# A nanobody against the gammaproteobacterial protein BCTnown

The target was BCTnown, or possibly one domain of it: MSLTKITEAKISALFNETGAFYAFSQKQLNEKKVDGVKYASLGGGLICPLSEAEKVNIGINTIYKNGIQEDIEINGIEGIIKRELFNYECFYTGEIDDCVDALESYEITQEEILAVFLKLRPTVDV

The starting nanobody, numbered sequentially along its chain, was: QVQLVESGGGLVQAGGSLRLSCAASGFELSSAEFHWYRQAPGKEREWVAAINWKDGKTHYADSVKGRFTISRDNAKNTVYLQMNSLKPEDTAVYYCNVKIRLYRGPYASYWGQGTQVTVSS

Predicted starting complex, target first:
């Protein structure tokens, strides 16, 4: 169970309620914006109606904060690290940098990730 | 909407070459990590190669090292897999995969629909 799976329904509901969407080009923005509505950019390509910016910002932070807590409760810290080490193919590449970046929001340190990587590496068939 | 479109598959004789393309659109590429996977009928999906979009660093599975080369074209937002010295055991559907960081969110993983590669003896 990934953080995406835990949170996707709640994110989708928030976006439907507020009119928020992602746009990474002017073309995408033009396709999705509604005439007569003023929009704000919250960064990272996230766009929402100006009137909804506070609700979207708070809602996203809450959903992911709660989602991270739920992920930790379900999978445990070591389980999450293992999941992401395999997700980024770290046992094939020998590098953990993508895993470190992915787990920054969990406040899981590079040292913790490296410890699990080294523990598991002799047991992984590559 | 995130889209990955693979192309370049086909039928080729053993010892031949193909170049696969993965055209990316609908997301910001600077933090993207691209992967090629392949899946033969009745087998588990197998990781093949990876490229980090920003720094161009590459990694390969032992089974393809020296024969396959992953690369990128920043101007076309496209990742390539050059496959040389193809063998019948390389026959599979090849999938492009990208992992990206969503704003204030988790990584997200997206897949193309795949392109068939068939290597005949």

All structures and effects on binding described here were predicted by computation, and none was measured.

## CDR3 beside the target's Leu3 and Tyr64

The first mutation, Gly105→Ala in the binder's CDR3 loop, was predicted to be damaging. The glycine had only grazed the target's Tyr64, and the alanine mutant could not be placed reliably on the target. Glycine allows backbone conformations that other residues resist, and the loop may have needed that freedom.

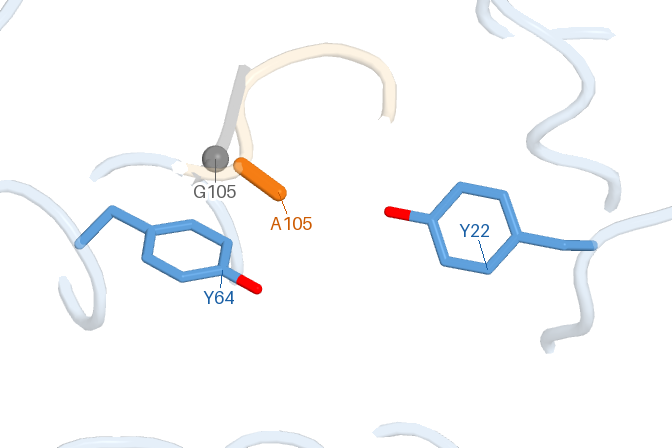
Gly105→Ala is shown with the old residue in gray, the new side chain in orange and the target's Tyr22 and Tyr64 in blue. Only one of the repeated predictions is pictured each time, with dashes for its possible hydrogen bonds; the text follows the consensus of the predictions, so the two can differ.

One residue along, Pro106→Leu was predicted to be severely damaging. The proline had rested against Leu3 and Tyr64, both in target helices, whereas the leucine mutant gave no trustworthy model of the complex. Since leucine is also nonpolar, hydrophobicity alone seemed insufficient here.

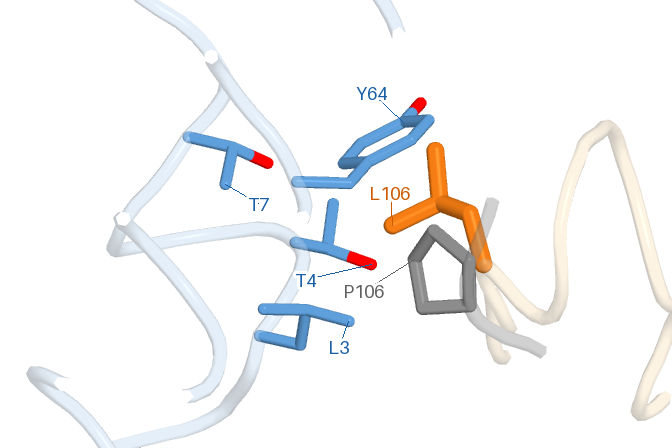
Pro106→Leu is shown near the target's Leu3, Thr4, Thr7 and Tyr64.

Pro106→Ser was predicted to be damaging, though less so than leucine. The ring that had met target Leu3 and Tyr64 was gone, and the binding geometry was again uncertain. With both a larger nonpolar residue and a small polar one disfavored, proline probably contributed through its compact shape or its restraint of the backbone.

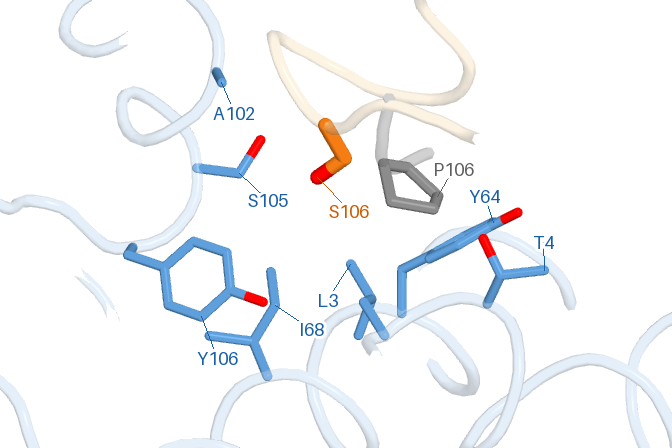
Pro106→Ser is shown among target residues including Leu3, Tyr64, Ala102 and Ser105.

## CDR1 and CDR3 at the target's Asp98, Asn87 and Tyr88

A double mutant, Glu33→Arg in CDR1 with Arg104→Gly in CDR3, was predicted to be advantageous and replaced the starting sequence as the best design so far. Glu33 had held a negative charge close to the target's Asp98. Arg33 instead lay against that residue and formed salt bridges with both it and target Asp101.

Arg104 had hydrogen-bonded to the target's Asn57, while Gly104 only brushed target Ile60 and Tyr64. The binder's Tyr103 took over the bond to Asn57 and met Ile60, giving up a hydrogen bond to the backbone of target Leu42 and a contact with target Gly44. Relief of charge repulsion was a plausible source of the gain, but neither mutation was tested alone.

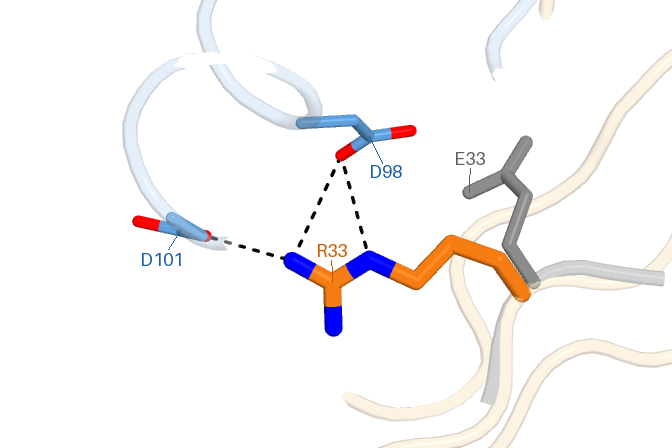
Glu33→Arg is shown with the target's Asp98 and Asp101.

On this new background, Lys99→Arg in CDR3 was predicted to be highly damaging. Lysine had lain against the target's Asn87 and Tyr88. Arginine kept both contacts and added hydrogen bonds to the backbone and side chain of Asn87, so the contacts did not explain the loss.

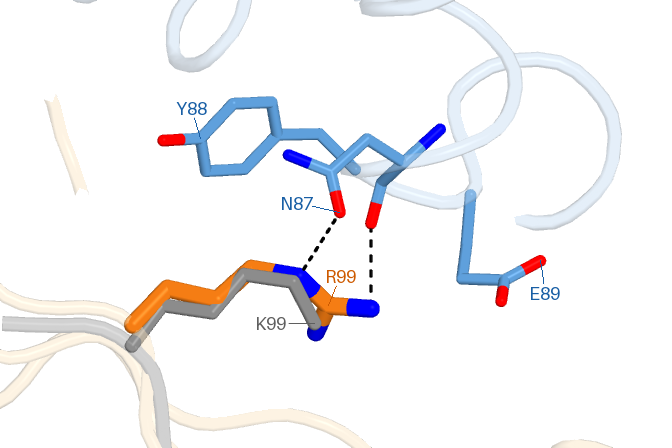
Lys99→Arg is shown beside the target's Asn87, Tyr88 and Glu89.

For Lys99→Ser, the predicted effect was damaging. Serine still touched target Tyr88 but no longer reached Asn87, and a contact gained between binder Lys57 and target Glu95 did not compensate. The length of lysine probably helped it span the two neighboring helix residues.

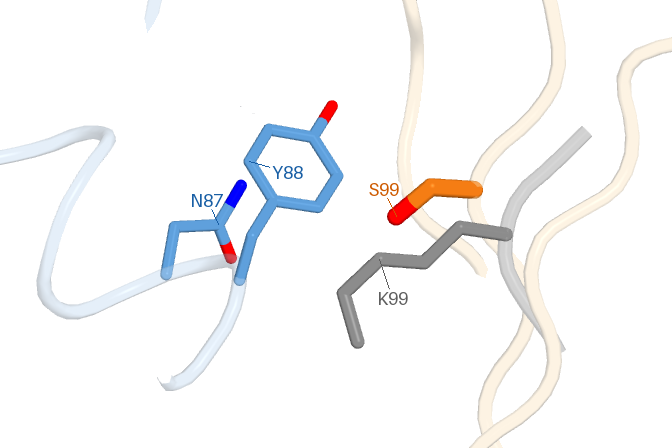
Lys99→Ser is shown with the target's Asn87 and Tyr88.

Back in CDR1, Arg33→Asn was predicted to be damaging. Asparagine offered a hydrogen bond to target Asp98 in place of arginine's packing and its salt bridges to Asp98 and Asp101. The small amide apparently engaged too little of this acidic patch.

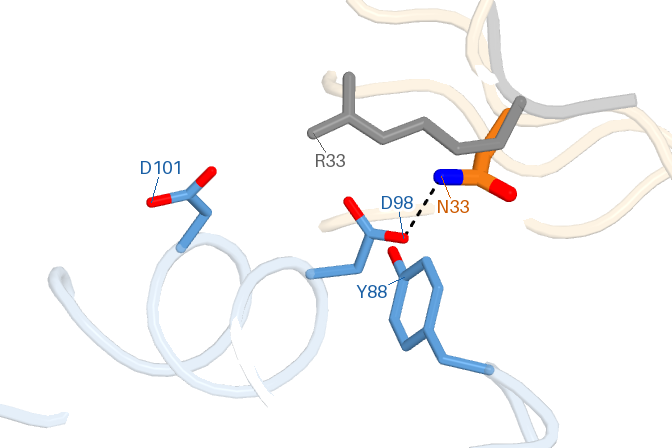
Arg33→Asn is shown with the target's Tyr88, Asp98 and Asp101.

## Around the target's Tyr22, Tyr64 and Tyr88

The CDR3 mutation Leu102→Glu was predicted to be damaging. Leucine had made only glancing contact with the target's Tyr22, and glutamate touched Tyr22 and Tyr64 just as lightly. These contacts gave no clear explanation, although an unpaired negative charge may have been costly near an already acidic surface.

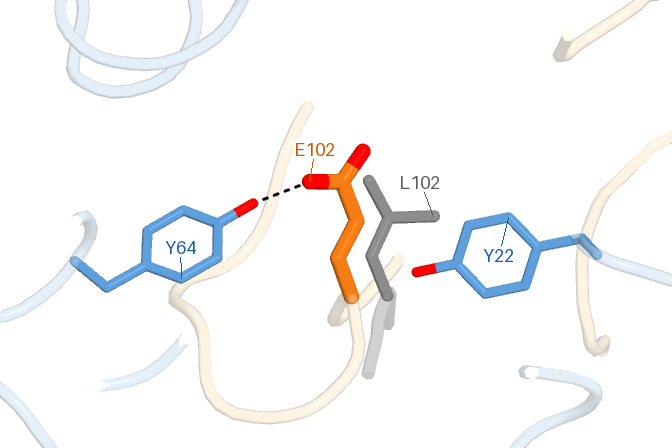
Leu102→Glu is shown near the target's Tyr22 and Tyr64.

Lys99→Tyr was predicted to be severely damaging. Where lysine had fitted against target Asn87 and Tyr88, tyrosine left the complex without a dependable arrangement. Taken with the arginine and serine mutants, this suggested a site suited to a long, slender side chain, where a broad, flat group cost more than shortening did.

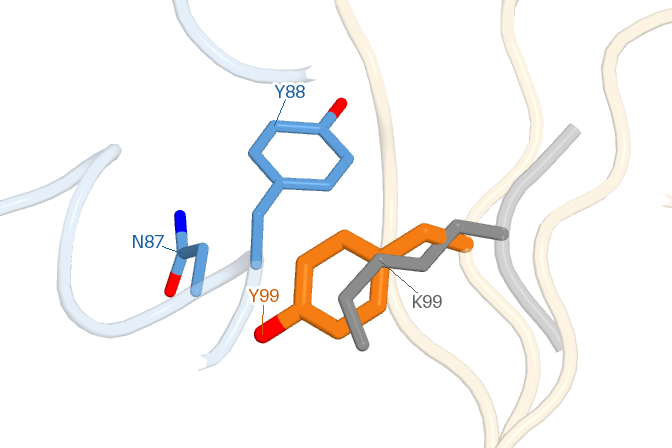
Lys99→Tyr is shown beside the target's Asn87 and Tyr88.

Further along CDR3, the prediction for Gly105→Ile was a damaging effect. Isoleucine turned glycine's faint contact with target Tyr64 into real packing, and binder Tyr107 gained a contact with target Glu84. The added contacts could not account for the result, but as with alanine, the loop may have paid for losing glycine's flexibility.

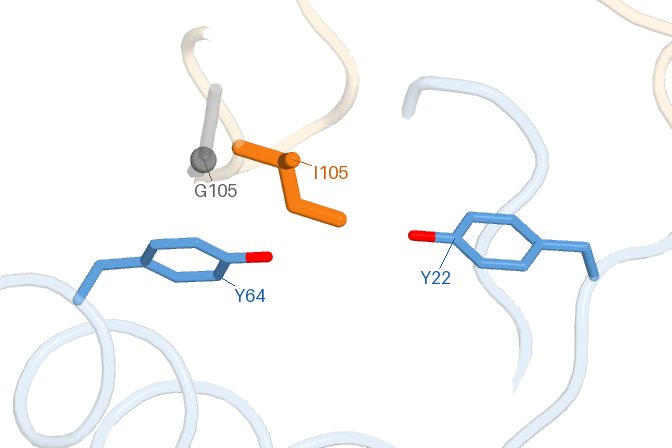
Gly105→Ile is shown with the target's Tyr22 and Tyr64.

Arg33→Asp in CDR1 was predicted to be damaging. It removed the salt bridges to the target's Asp98 and Asp101 and set a carboxylate near Asp98, probably restoring the repulsion that the original glutamate had faced. The double mutant remained the best design so far.

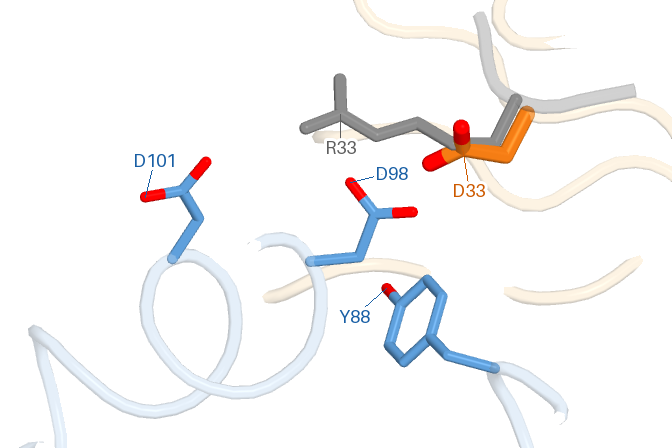
Arg33→Asp is shown near the target's Tyr88, Asp98 and Asp101.

## The target's Phe24 loop and N-terminus

Gly26→Asn, at the start of CDR1, was predicted to be advantageous and was carried forward. Glycine had only skimmed the target's Phe24 and Gln28, whereas the backbone of Asn26 hydrogen-bonded to the backbone of Phe24. Elsewhere, binder Tyr103 gained packing against target Asn57. Because the new bond used main-chain atoms, asparagine may have helped partly by changing how CDR1 sat against the target loop.

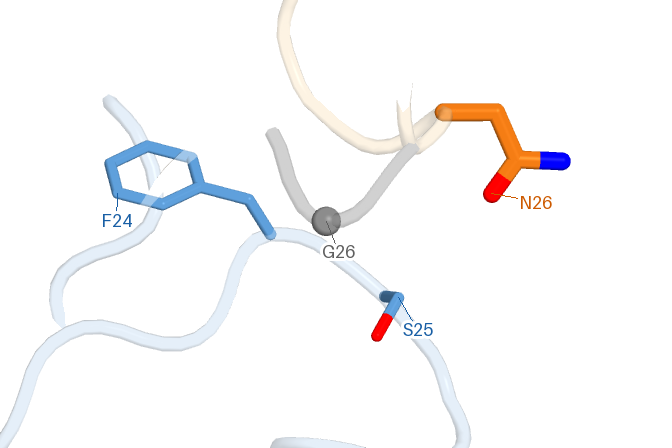
Gly26→Asn is shown by the target's Phe24 and Ser25, with the previous binder superimposed on the new pose.

In CDR3, Ala108→Glu was predicted to be damaging. Alanine had made no persistent contact with the target, while glutamate lay against target Thr4 and hydrogen-bonded to it. However, binder Phe27 lost its packing with target Phe24, as did binder Tyr103 with target Asn57. The local gain may have come at the price of a poorer fit elsewhere.

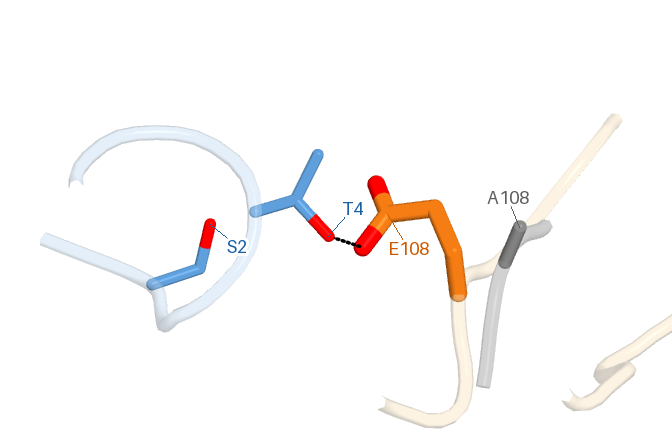
Ala108→Glu is shown with the target's Ser2 and Thr4.

## The acidic patch and the surface around target Leu42

The CDR1 mutation Arg33→Tyr was predicted to be advantageous, and this mutant became the best design so far. In the design carrying Asn26, arginine had rested against target Tyr88 and Asp98, with a salt bridge only to Asp98. Tyrosine retained the packing and hydrogen-bonded to target Asp101, although binder Tyr107 lost contact with Tyr88. A positive charge thus appeared dispensable. Across the residues tried here, what seemed to count was enough bulk to cover the patch, together with a tip able to donate a hydrogen bond.

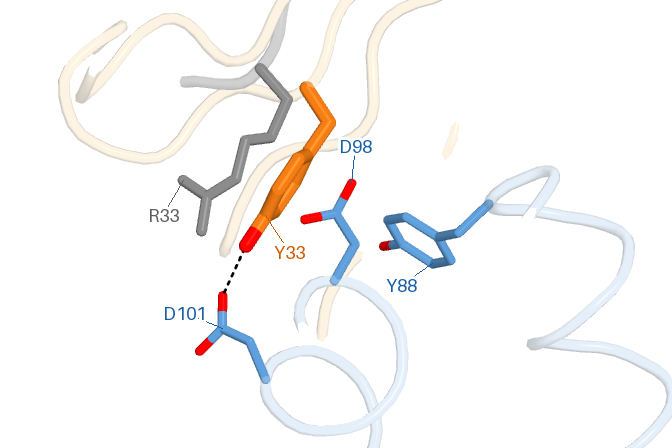
Arg33→Tyr is shown with the target's Tyr88, Asp98 and Asp101.

Tyr103→Met in CDR3 was predicted to be highly damaging. Tyrosine had contacted the target's Leu42, Leu46 and Ile60 while hydrogen-bonding to its Asn57. Methionine touched target strand residues Leu42, Gly43 and Leu46 but lost both partners on the helix. An aromatic ring with a hydroxyl probably served this mixed surface in a way that a flexible, nonpolar chain could not.

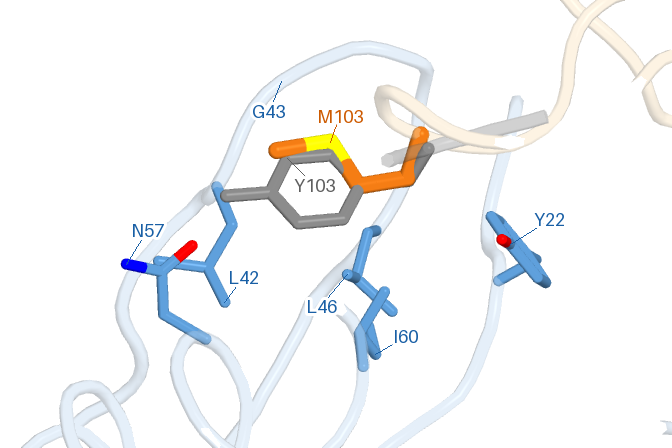
Tyr103→Met is shown among the target's Tyr22, Leu42, Gly43, Leu46, Asn57 and Ile60.

## The interface as a whole

The best design overall carried Gly26→Asn, Glu33→Tyr and Arg104→Gly, a combination predicted to be strongly advantageous over the start, and its interface was modelled with confidence.

Its sequence was: QVQLVESGGGLVQAGGSLRLSCAASNFELSSAYFHWYRQAPGKEREWVAAINWKDGKTHYADSVKGRFTISRDNAKNTVYLQMNSLKPEDTAVYYCNVKIRLYGGPYASYWGQGTQVTVSS

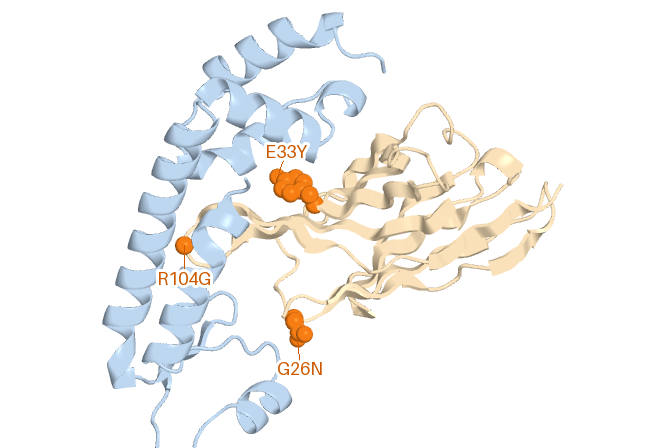
The final complex is shown with the target in pale blue, the binder in pale orange and the side chains that differ from the start as orange spheres.

In the final model, the binder's His35, Tyr37 and Trp47 gathered around target Glu89, with Trp47 also reaching target Tyr92 and Thr93. Salt bridges joined binder Lys57 to target Glu95, and binder Arg101 to target Asp101 and Glu104. The binder's Tyr107 also hydrogen-bonded to Asp101. None of these binder positions was mutated, so their individual importance remained untested.

Among the binder positions tested, the predictions favored a large hydrogen-bond donor at 33, with tyrosine ahead of arginine, and asparagine at 26, which in the final model bonded to target Gln28. In CDR3 they favored a slender lysine at 99 against target Asn87 and Tyr88, a tyrosine at 103 to join nonpolar packing with a hydrogen bond, and the Gly105–Pro106 pair beside target Tyr64. Glycine at 104 was supported only as part of a double mutant.

The predictions disfavored acidic side chains at binder positions 33, 102 and 108, and every replacement tried at 99, 103, 105 and 106. Extra local contacts were not enough: the favored designs complemented the target's acidic patch while keeping the residues that appeared to shape and anchor CDR3.